Reshaping a nanobody's interface with a phage integrase domain

The target is a phage integrase N-terminal SAM-like domain-containing protein from Bacillaceae, possibly just one domain of it: MTDEEAFKKFERDCLLRNLRPATIKYYRHELAATKNCLLEIGIDKEVVELDQEDIESLILFLKDKIKVVSINTRLRAIKSFFNYLEKNKLLYSKNPTRNIRQLRDRQ

The starting binder is a nanobody, numbered sequentially along its chain rather than by an antibody scheme: EVQLVESGGGLVQPGGSLRLSCAASGGTFSSSIMGWFRQAPGKEREFVAAIDTSSGNTAYADSVKGRFTISADNSKNTAYLQMNSLKPEDTAVYYCAKSERGRYSDWGQGTLVTVSS

In silico complex, binder last:
Amino acid sequence: MTDEEAFKKFERDCLLRNLRPATIKYYRHELAATKNCLLEIGIDKEVVELDQEDIESLILFLKDKIKVVSINTRLRAIKSFFNYLEKNKLLYSKNPTRNIRQLRDRQ
Amino acid sequence: EVQLVESGGGLVQPGGSLRLSCAASGGTFSSSIMGWFRQAPGKEREFVAAIDTSSGNTAYADSVKGRFTISADNSKNTAYLQMNSLKPEDTAVYYCAKSERGRYSDWGQGTLVTVSS
């Protein structure tokens, strides 16, 4: 399954659950930003193909670029996406976000 | 061994355009990520643009979005960077890179772009 197919299915699920338009826009923007980050890092995978090590690499990359609050906001979107895929049996491997914790916001 | 050869750099006036080319040989071009990075004197190398040669998905640095366009021709094993509306701050050595195993591991020698009146 490609990201295009998976993102469309996820967004459709959000619409069917009557989520607020702002929430759907948030998911769309954060998942697109995740794809852009993968290309910037050079990770040649679709988001749906990421494993835990890949997500950890993404977090380390982002720590030099954006605030912890923004990283956690993105992680929440990634977790929601993968939880949707897992619950709907669209994920062929283990959910890579299961052991990923939010970062502590230390100033 | 992967070799990347950049071309198309030069001197251009502000507001002008240039097209950079990166010819790849050795290794697999289709199913890779091709990127452009740049380094101005005294600054760290920074990301400019990338393309996934299989999907056509692209990413751009905020500073170049809307002005630069990355593309790839898999039949020629070549990536391109079309640079429009050039500004003096775009002056840098531009490097082509190819990602393997989740990081940019192959790099060209660079091509100089100078934007000056």
């Amino acid at each position: 399954m490609t990201d295009e197919e998976a993102f469309k299915k996820f967004e459709r699920d959000c619409l069917l659950r009557n989520l607020r338009p702002a929430t759907i826009k948030y998911y769309r923007h954060e998942l697109a930003a995740t794809k852009n980050c993968l290309l910037e890092i050079g990770i040649d995978k679709e988001v749906v193909e990421l494993d835990q090590e890949d997500i950890e690499s993404l977090i380390l990359f982002l720590k030099d670029k954006i605030k912890v609050v923004s990283i956690n906001t993105r992680l929440r979107a990634i977790k929601s996406f993968f939880n949707y895929l897992e619950k709907n049996k669209l994920l062929y491997s283990k959910n890579p976000t299961r052991n990923i914790r939010q970062l502590r916001d230390r100033q | 061994e992967v070799q990347l050869v950049e071309s198309g750099g030069g001197l251009v006036q502000p507001g002008g355009s240039l097209r950079l080319s990166c010819a790849a040989s050795g290794g697999t071009f289709s199913s890779s990520i091709m990127g452009w990075f740049r380094q101005a004197p005294g600054k760290e190398r920074e990301f400019v643009a990338a393309i996934d040669t299989s999907s056509g998905n692209t990413a751009y640095a905020d500073s170049v979005k809307g002005r630069f366009t990355i593309s790839a021709d898999n039949s020629k094993n070549t990536a391109y960077l079309q640079m429009n509306s050039l500004k003096p701050e775009d002056t840098a050595v531009y490097y082509c890179a190819k990602s393997e195993r989740g990081r940019y591991s192959d790099w060209g020698q660079g091509t100089l772009v100078t934007v000056s009146s």

The site on the target includes a helical stretch bearing A32, K35, N36, L39, E40 and I41, a loop from G42 to E46, and the helical residues E49 and D54. All structures and binding effects described here are predictions, and however plausible they look, none has been measured.

At the start, the binder's I33 in CDR1 rests on target L39 and G42 through D44, and framework F47 lies against target E40. In CDR2, A50 and A59 touch target L39, while D52 sits near target D44. In CDR3, S99 and Y104 hydrogen-bond to the target backbone at G42 and L39, respectively. Each variant is built on the running best and compared with it. Swaps always refer to the binder.

The first variant combines D52L and N57W in CDR2 and is predicted to stabilize the complex. Leucine removes a negative charge from beside target D44 and packs on target L39. Where asparagine only grazed the helix, tryptophan covers target A32, K35 and L39 and hydrogen-bonds to N36. The binder's backbone at 101 to 103 also gains hydrogen bonds to target D44 and G42. Less repulsion and more buried surface could both contribute. This becomes the running best.

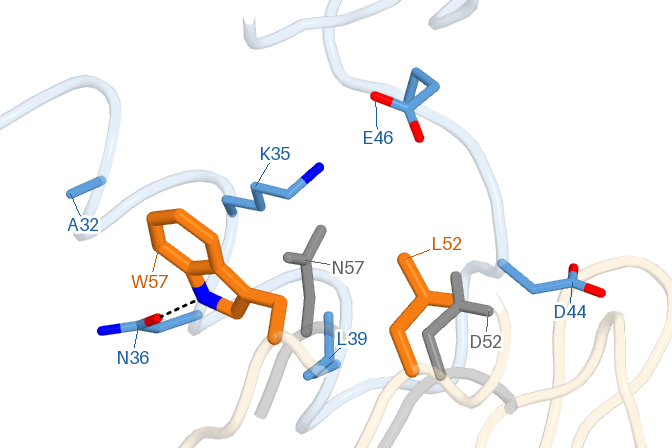
N57W and D52L near target A32, K35, N36, L39 and D44, with old side chains gray, new ones orange and target residues blue. In every panel, a dashed line is a polar contact in that particular model; the text counts only contacts that most of the models share.

L52V with G102N is predicted to leave stability about the same. Valine keeps leucine's contact with target L39. Asparagine only brushes target I41 to I43, and position 102 loses its backbone hydrogen bond to target D44, while the binder's R101 shifts its bond from that residue's side chain to its backbone. Neither swap is kept.

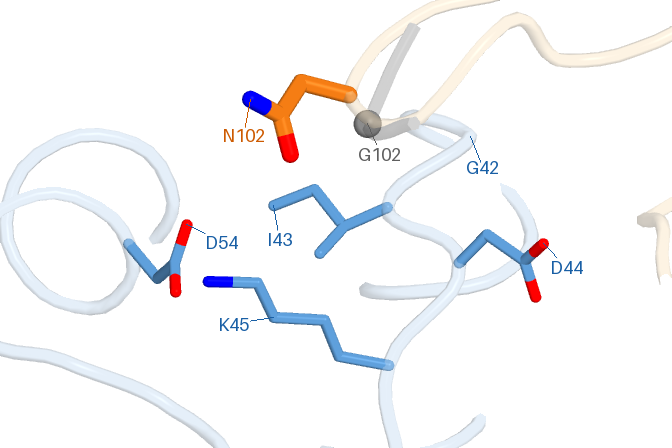
G102N beside target G42, I43, D44, K45 and D54.

Pairing I33V with S99W is predicted to destabilize the complex severely, and no reliable binding arrangement emerges. Both original residues lay against target G42, with serine hydrogen-bonded to its backbone. Tryptophan may be too large for that space, though this pair alone cannot assign blame. The running best stands.

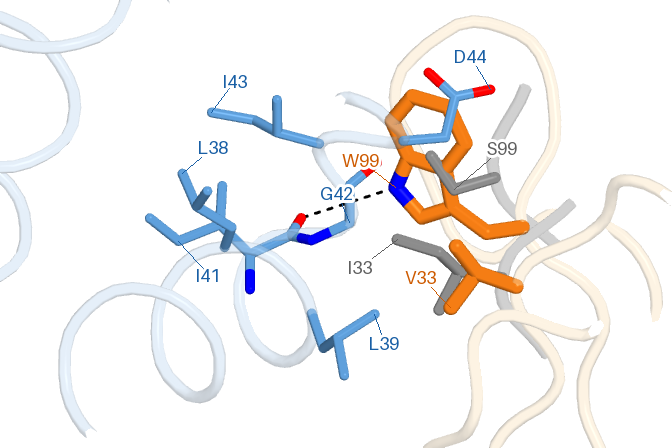
I33V and S99W with target L39, G42, I43 and D44.

Next come L52Y and W57F, which together are predicted to destabilize the complex. Tyrosine packs on target L39, as leucine did. Phenylalanine stays on the helix but loses target A32 and, lacking tryptophan's ring NH, cannot hydrogen-bond to N36. The binder's R101 also loses its bond to target D44. The poorer fit at 57 is a plausible cause, and both swaps are dropped.

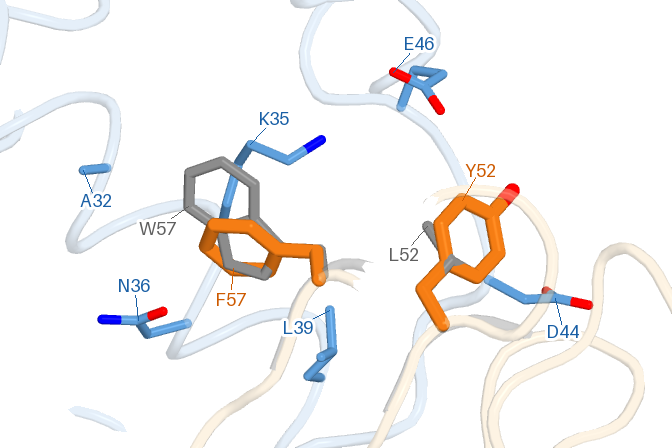
W57F and L52Y against target A32, K35, N36, L39 and D44.

For A50M with G102Y, the prediction is strong destabilization, with no dependable placement of the binder. Alanine sat against target L39, and glycine's backbone bonded to target D44. Both replacements add considerable bulk where the partners come close, so either could crowd the interface. The variant is set aside.

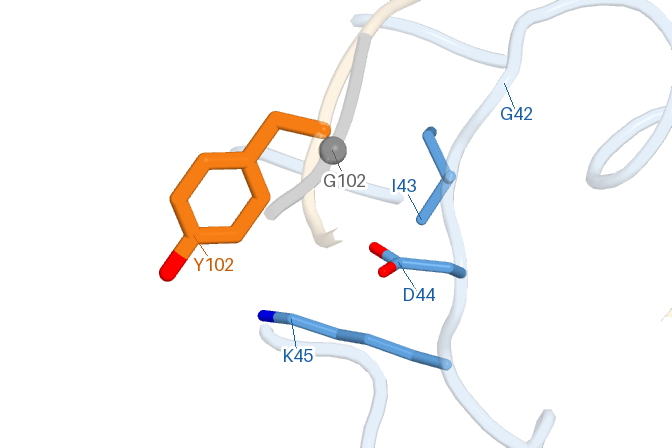
G102Y near target G42 to K45, with the variant laid onto the earlier design's pose.

The neighboring CDR3 swaps S99N and E100V are predicted to destabilize the complex greatly. Serine had bonded to the backbone of target G42, whereas glutamate hardly reached target D44. The model cannot place this variant with confidence, so there are no new contacts to explain the result. Neither swap goes forward.

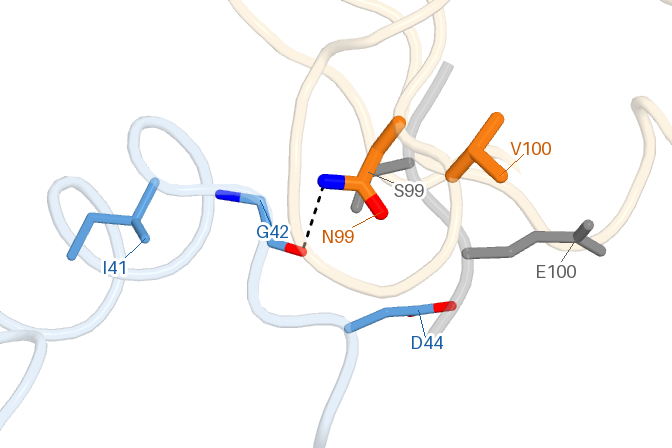
S99N and E100V near target I41, G42 and D44.

I33V returns alongside S105A, and the pair is predicted to stabilize the complex. Valine keeps isoleucine's contacts with target L39, G42 and D44, and neither residue at 105 touches the target steadily. The changes lie elsewhere: the binder's L52 reaches target D44, and W57 reaches target F7. S99 moves its hydrogen bond from target G42 to D44, which loses its bonds to the binder's backbone at 101 and 102.

These shifts do not clearly explain the gain. They do show that V33 can be accommodated, which points to S99W as the likelier problem in the earlier pairing. The running best now carries I33V and S105A.

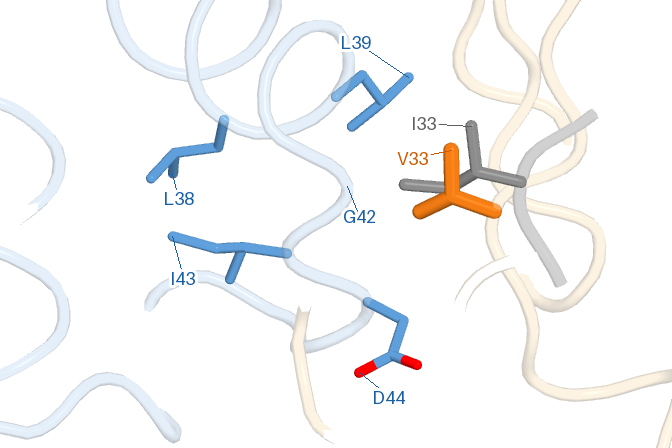
I33V against target L39, G42, I43 and D44.

Predicted destabilization follows from S99P with G102E. Proline touches target G42 but has no hydroxyl to bond with D44. Glutamate, replacing a now loosely engaged glycine, packs on target I43 and forms a salt bridge with K45, but also approaches the negative D54. The binder's V33, L52 and W57 lose some packing too. The lost bond and like charges may outweigh the salt bridge, and the running best is unchanged.

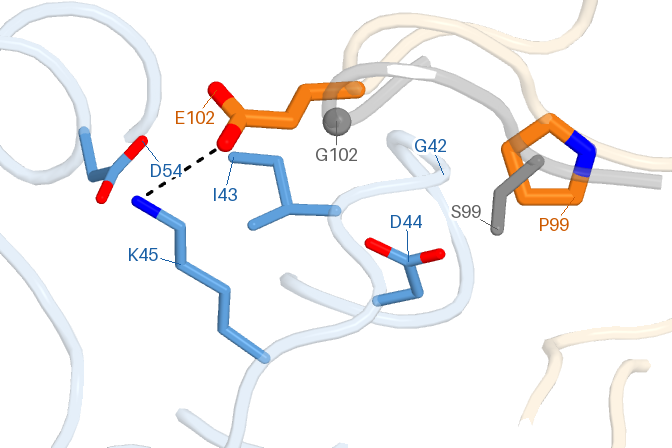
G102E and S99P among target G42, I43, D44, K45 and D54.

S99V with G102N is predicted to destabilize the complex. Asparagine packs on target I43 and hydrogen-bonds to D54, a seemingly suitable pairing. Valine, however, touches target G42 and D44 without serine's hydrogen bond, and the binder's V33 and L52 lose packing. This suggests that the small, polar serine is hard to replace. The variant is not kept.

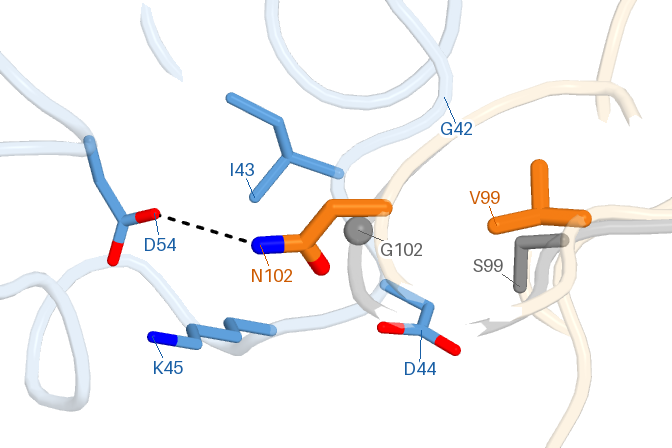
G102N and S99V with target G42, I43, D44 and D54.

Combining L52Y with G102N is predicted to stabilize the complex. Tyrosine retains leucine's contacts with target L39 and D44, extends over K45 and E46, and hydrogen-bonds to the D44 backbone. Where glycine made only glancing contact, N102 packs on target I43 and K45 and bonds to D54 and to both the side chain and backbone of D44. The binder's W57 loses target F7.

Both swaps appeared before without a gain, but with other partners and fewer contacts. Here, with W57 and S99 intact, they seem to hold the target loop together. This variant becomes the running best.

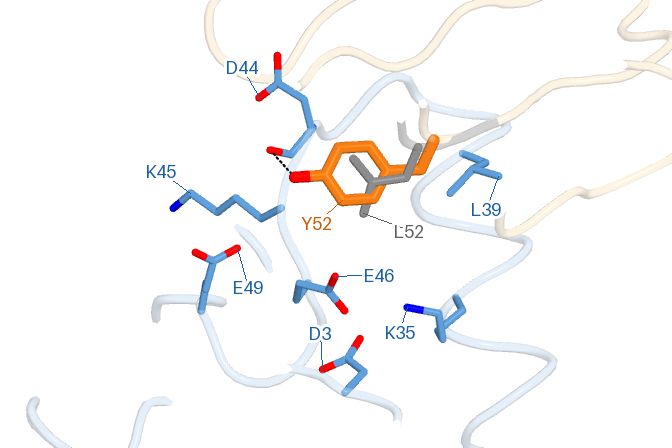
L52Y beside target L39, D44, K45 and E46.

A large destabilization is predicted for W57R with R103A. Arginine gives up tryptophan's broad contact with the helix and its bond to target N36, and puts a positive charge beside target K35. Alanine loses the backbone hydrogen bond between position 103 and target G42, and the binder's Y52 and S99 loosen their hold on the loop. Charge repulsion probably contributes. Both swaps are discarded.

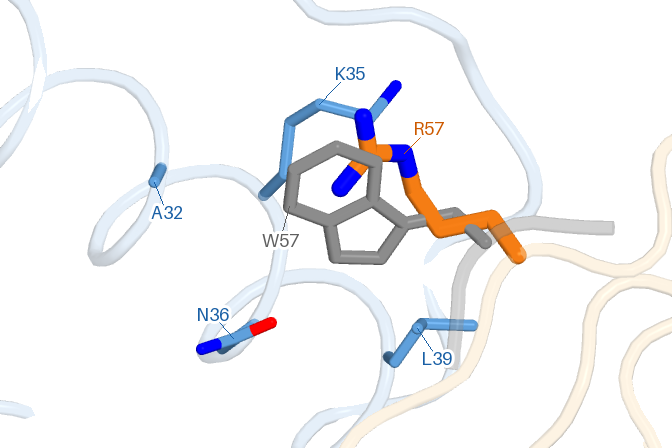
W57R near target A32, K35, N36 and L39.

S55T with Y104D is predicted to destabilize the complex sharply, leaving no trustworthy docked structure. Serine 55 scarcely met target E46, but Y104 packed on target I41 and G42 and bonded to the L39 backbone. Exchanging that ring for a short, charged side chain is the likelier cause. The running best stays.

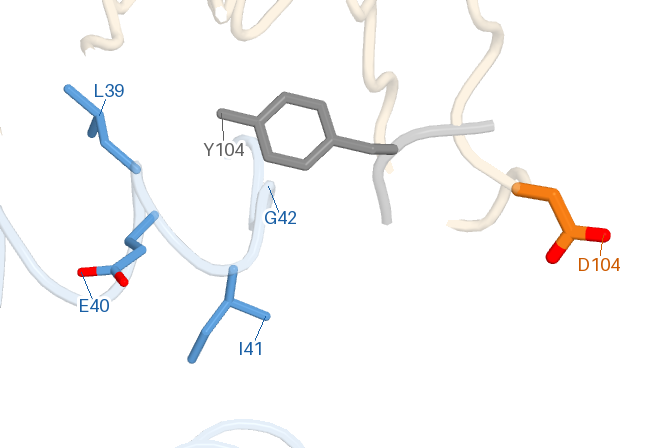
Y104D near target L39 to G42, with the variant laid onto the earlier design's pose.

With Y52R and R103N, the complex is predicted to be destabilized. Arginine forms salt bridges with target D44, E46 and E49, but loses tyrosine's packing on L39 and its bond to the D44 backbone. Asparagine preserves the backbone bond to target G42, while the binder's S99 lets go of target D44. Exposed salt bridges compete with water and may not repay those losses. Neither swap is retained.

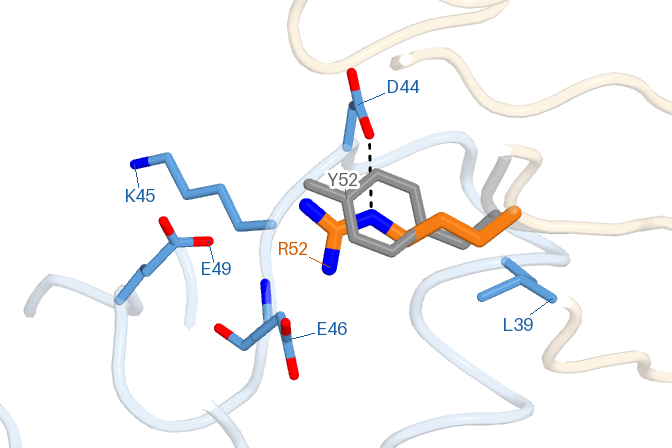
Y52R among target L39, D44, K45, E46 and E49.

The CDR2 pair A50I and T58N is predicted to destabilize the complex heavily. The binder adopts a different pose, in which isoleucine only skims target L39, where alanine had packed. Position 58, previously at the fringe of target N36 and L39, makes a backbone hydrogen bond to target R28. As with methionine, extra bulk at 50 may prevent the original fit. The variant is dropped.

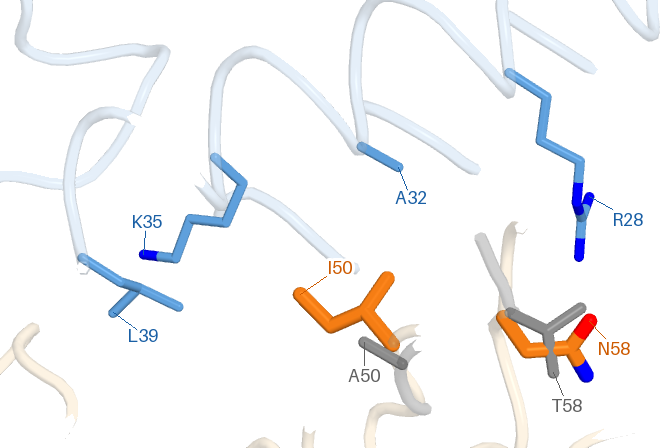
A50I and T58N with target R28, A32, K35 and L39, the old binder laid onto the new pose.

Y52R, this time with Y104F, is predicted to destabilize the complex by a wide margin. Arginine touches target D44 and bonds to the K45 backbone, but forms no salt bridges and lies near the positive K35. Phenylalanine keeps the packing on target I41 and G42 but lacks the hydroxyl for bonding to L39. The binder's S99 and N102 also lose some contact with target D44. The larger loss than with R103N suggests that the hydroxyl matters, although arginine sits differently too. The running best holds.

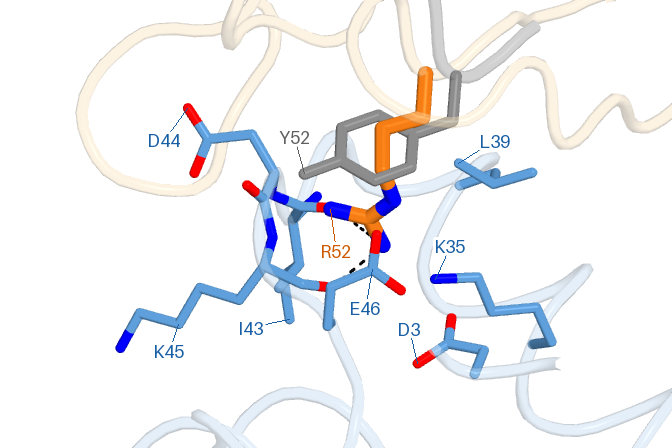
Y52R near target K35, L39, D44 and K45.

Swapping in V33R and N102M brings a strong predicted destabilization and no credible bound arrangement. Arginine puts a long, charged side chain where valine fitted against target L39, G42 and D44. Methionine cannot reproduce asparagine's side-chain hydrogen bonds to target D44 and D54. Either could be responsible, and neither is kept.

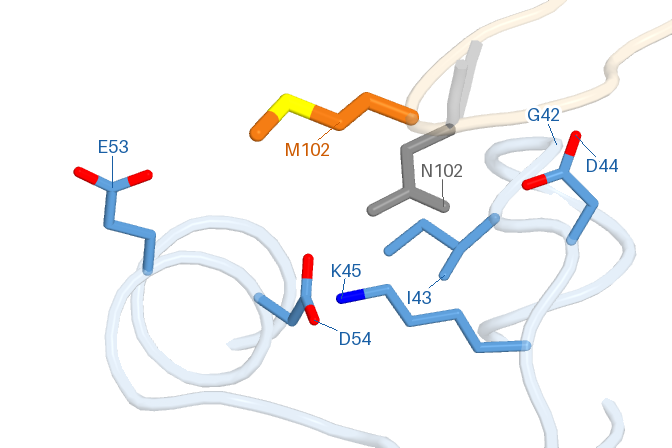
N102M near target I43, D44, K45 and D54, with the variant laid onto the earlier design's pose.

Y52I with R103K is predicted to destabilize the complex. Lysine preserves the backbone bond to target G42, but isoleucine reaches only target L39, giving up tyrosine's contacts along D44 to E46. The binder's S99 also loses its bond to target D44, and V33 its packing on G42. The shorter reach at 52 is a likely contributor, and the running best remains.

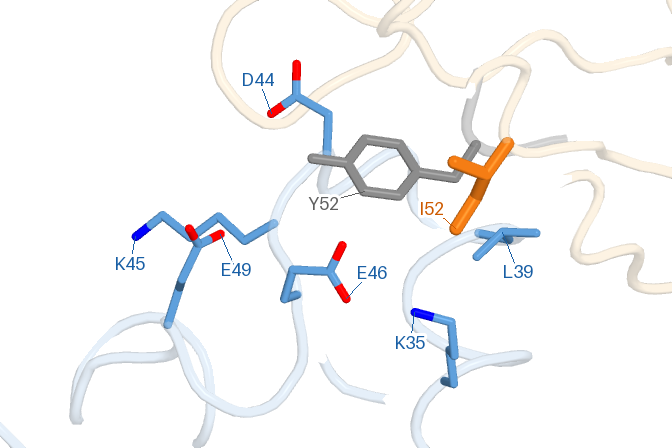
Y52I with target L39, D44, K45 and E46.

The best design overall carries I33V, D52Y, N57W, G102N and S105A. Its interface is modelled with confidence, and it is predicted to form a far more stable complex than the starting nanobody: EVQLVESGGGLVQPGGSLRLSCAASGGTFSSSVMGWFRQAPGKEREFVAAIYTSSGWTAYADSVKGRFTISADNSKNTAYLQMNSLKPEDTAVYYCAKSERNRYADWGQGTLVTVSS

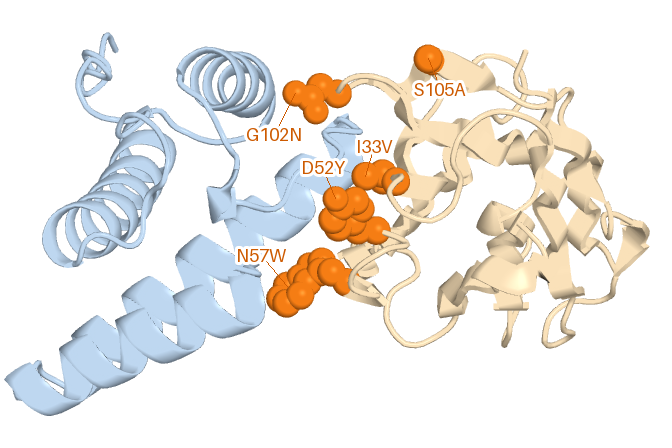
The final complex, with the target pale blue, the binder pale orange and side chains that differ from the start as orange spheres.

For this target, the predictions favor nonpolar packing around L39 combined with hydrogen bonds to the loop around D44. On the binder, that means tryptophan at 57 to cover the helix and bond to target N36, tyrosine at 52 to span target L39 and the loop, and tyrosine at 104 to pack on target I41 and bond to the L39 backbone. Compact V33 and A50 fit between them, supported by F47 and A59. Small, neutral, polar side chains suit the loop, with S99 bonding to target D44 and N102 to D44 and D54, while position 103 contributes through its backbone.

The predictions disfavor bulk at binder positions 33, 50 and 99, the loss of those hydrogen-bonding groups, negative charge near target D44 or D54, and positive charge near target K35. Even variants with new salt bridges fare worse than those with well-placed neutral residues. Because every variant changes two positions, these preferences remain inferences about residues working together.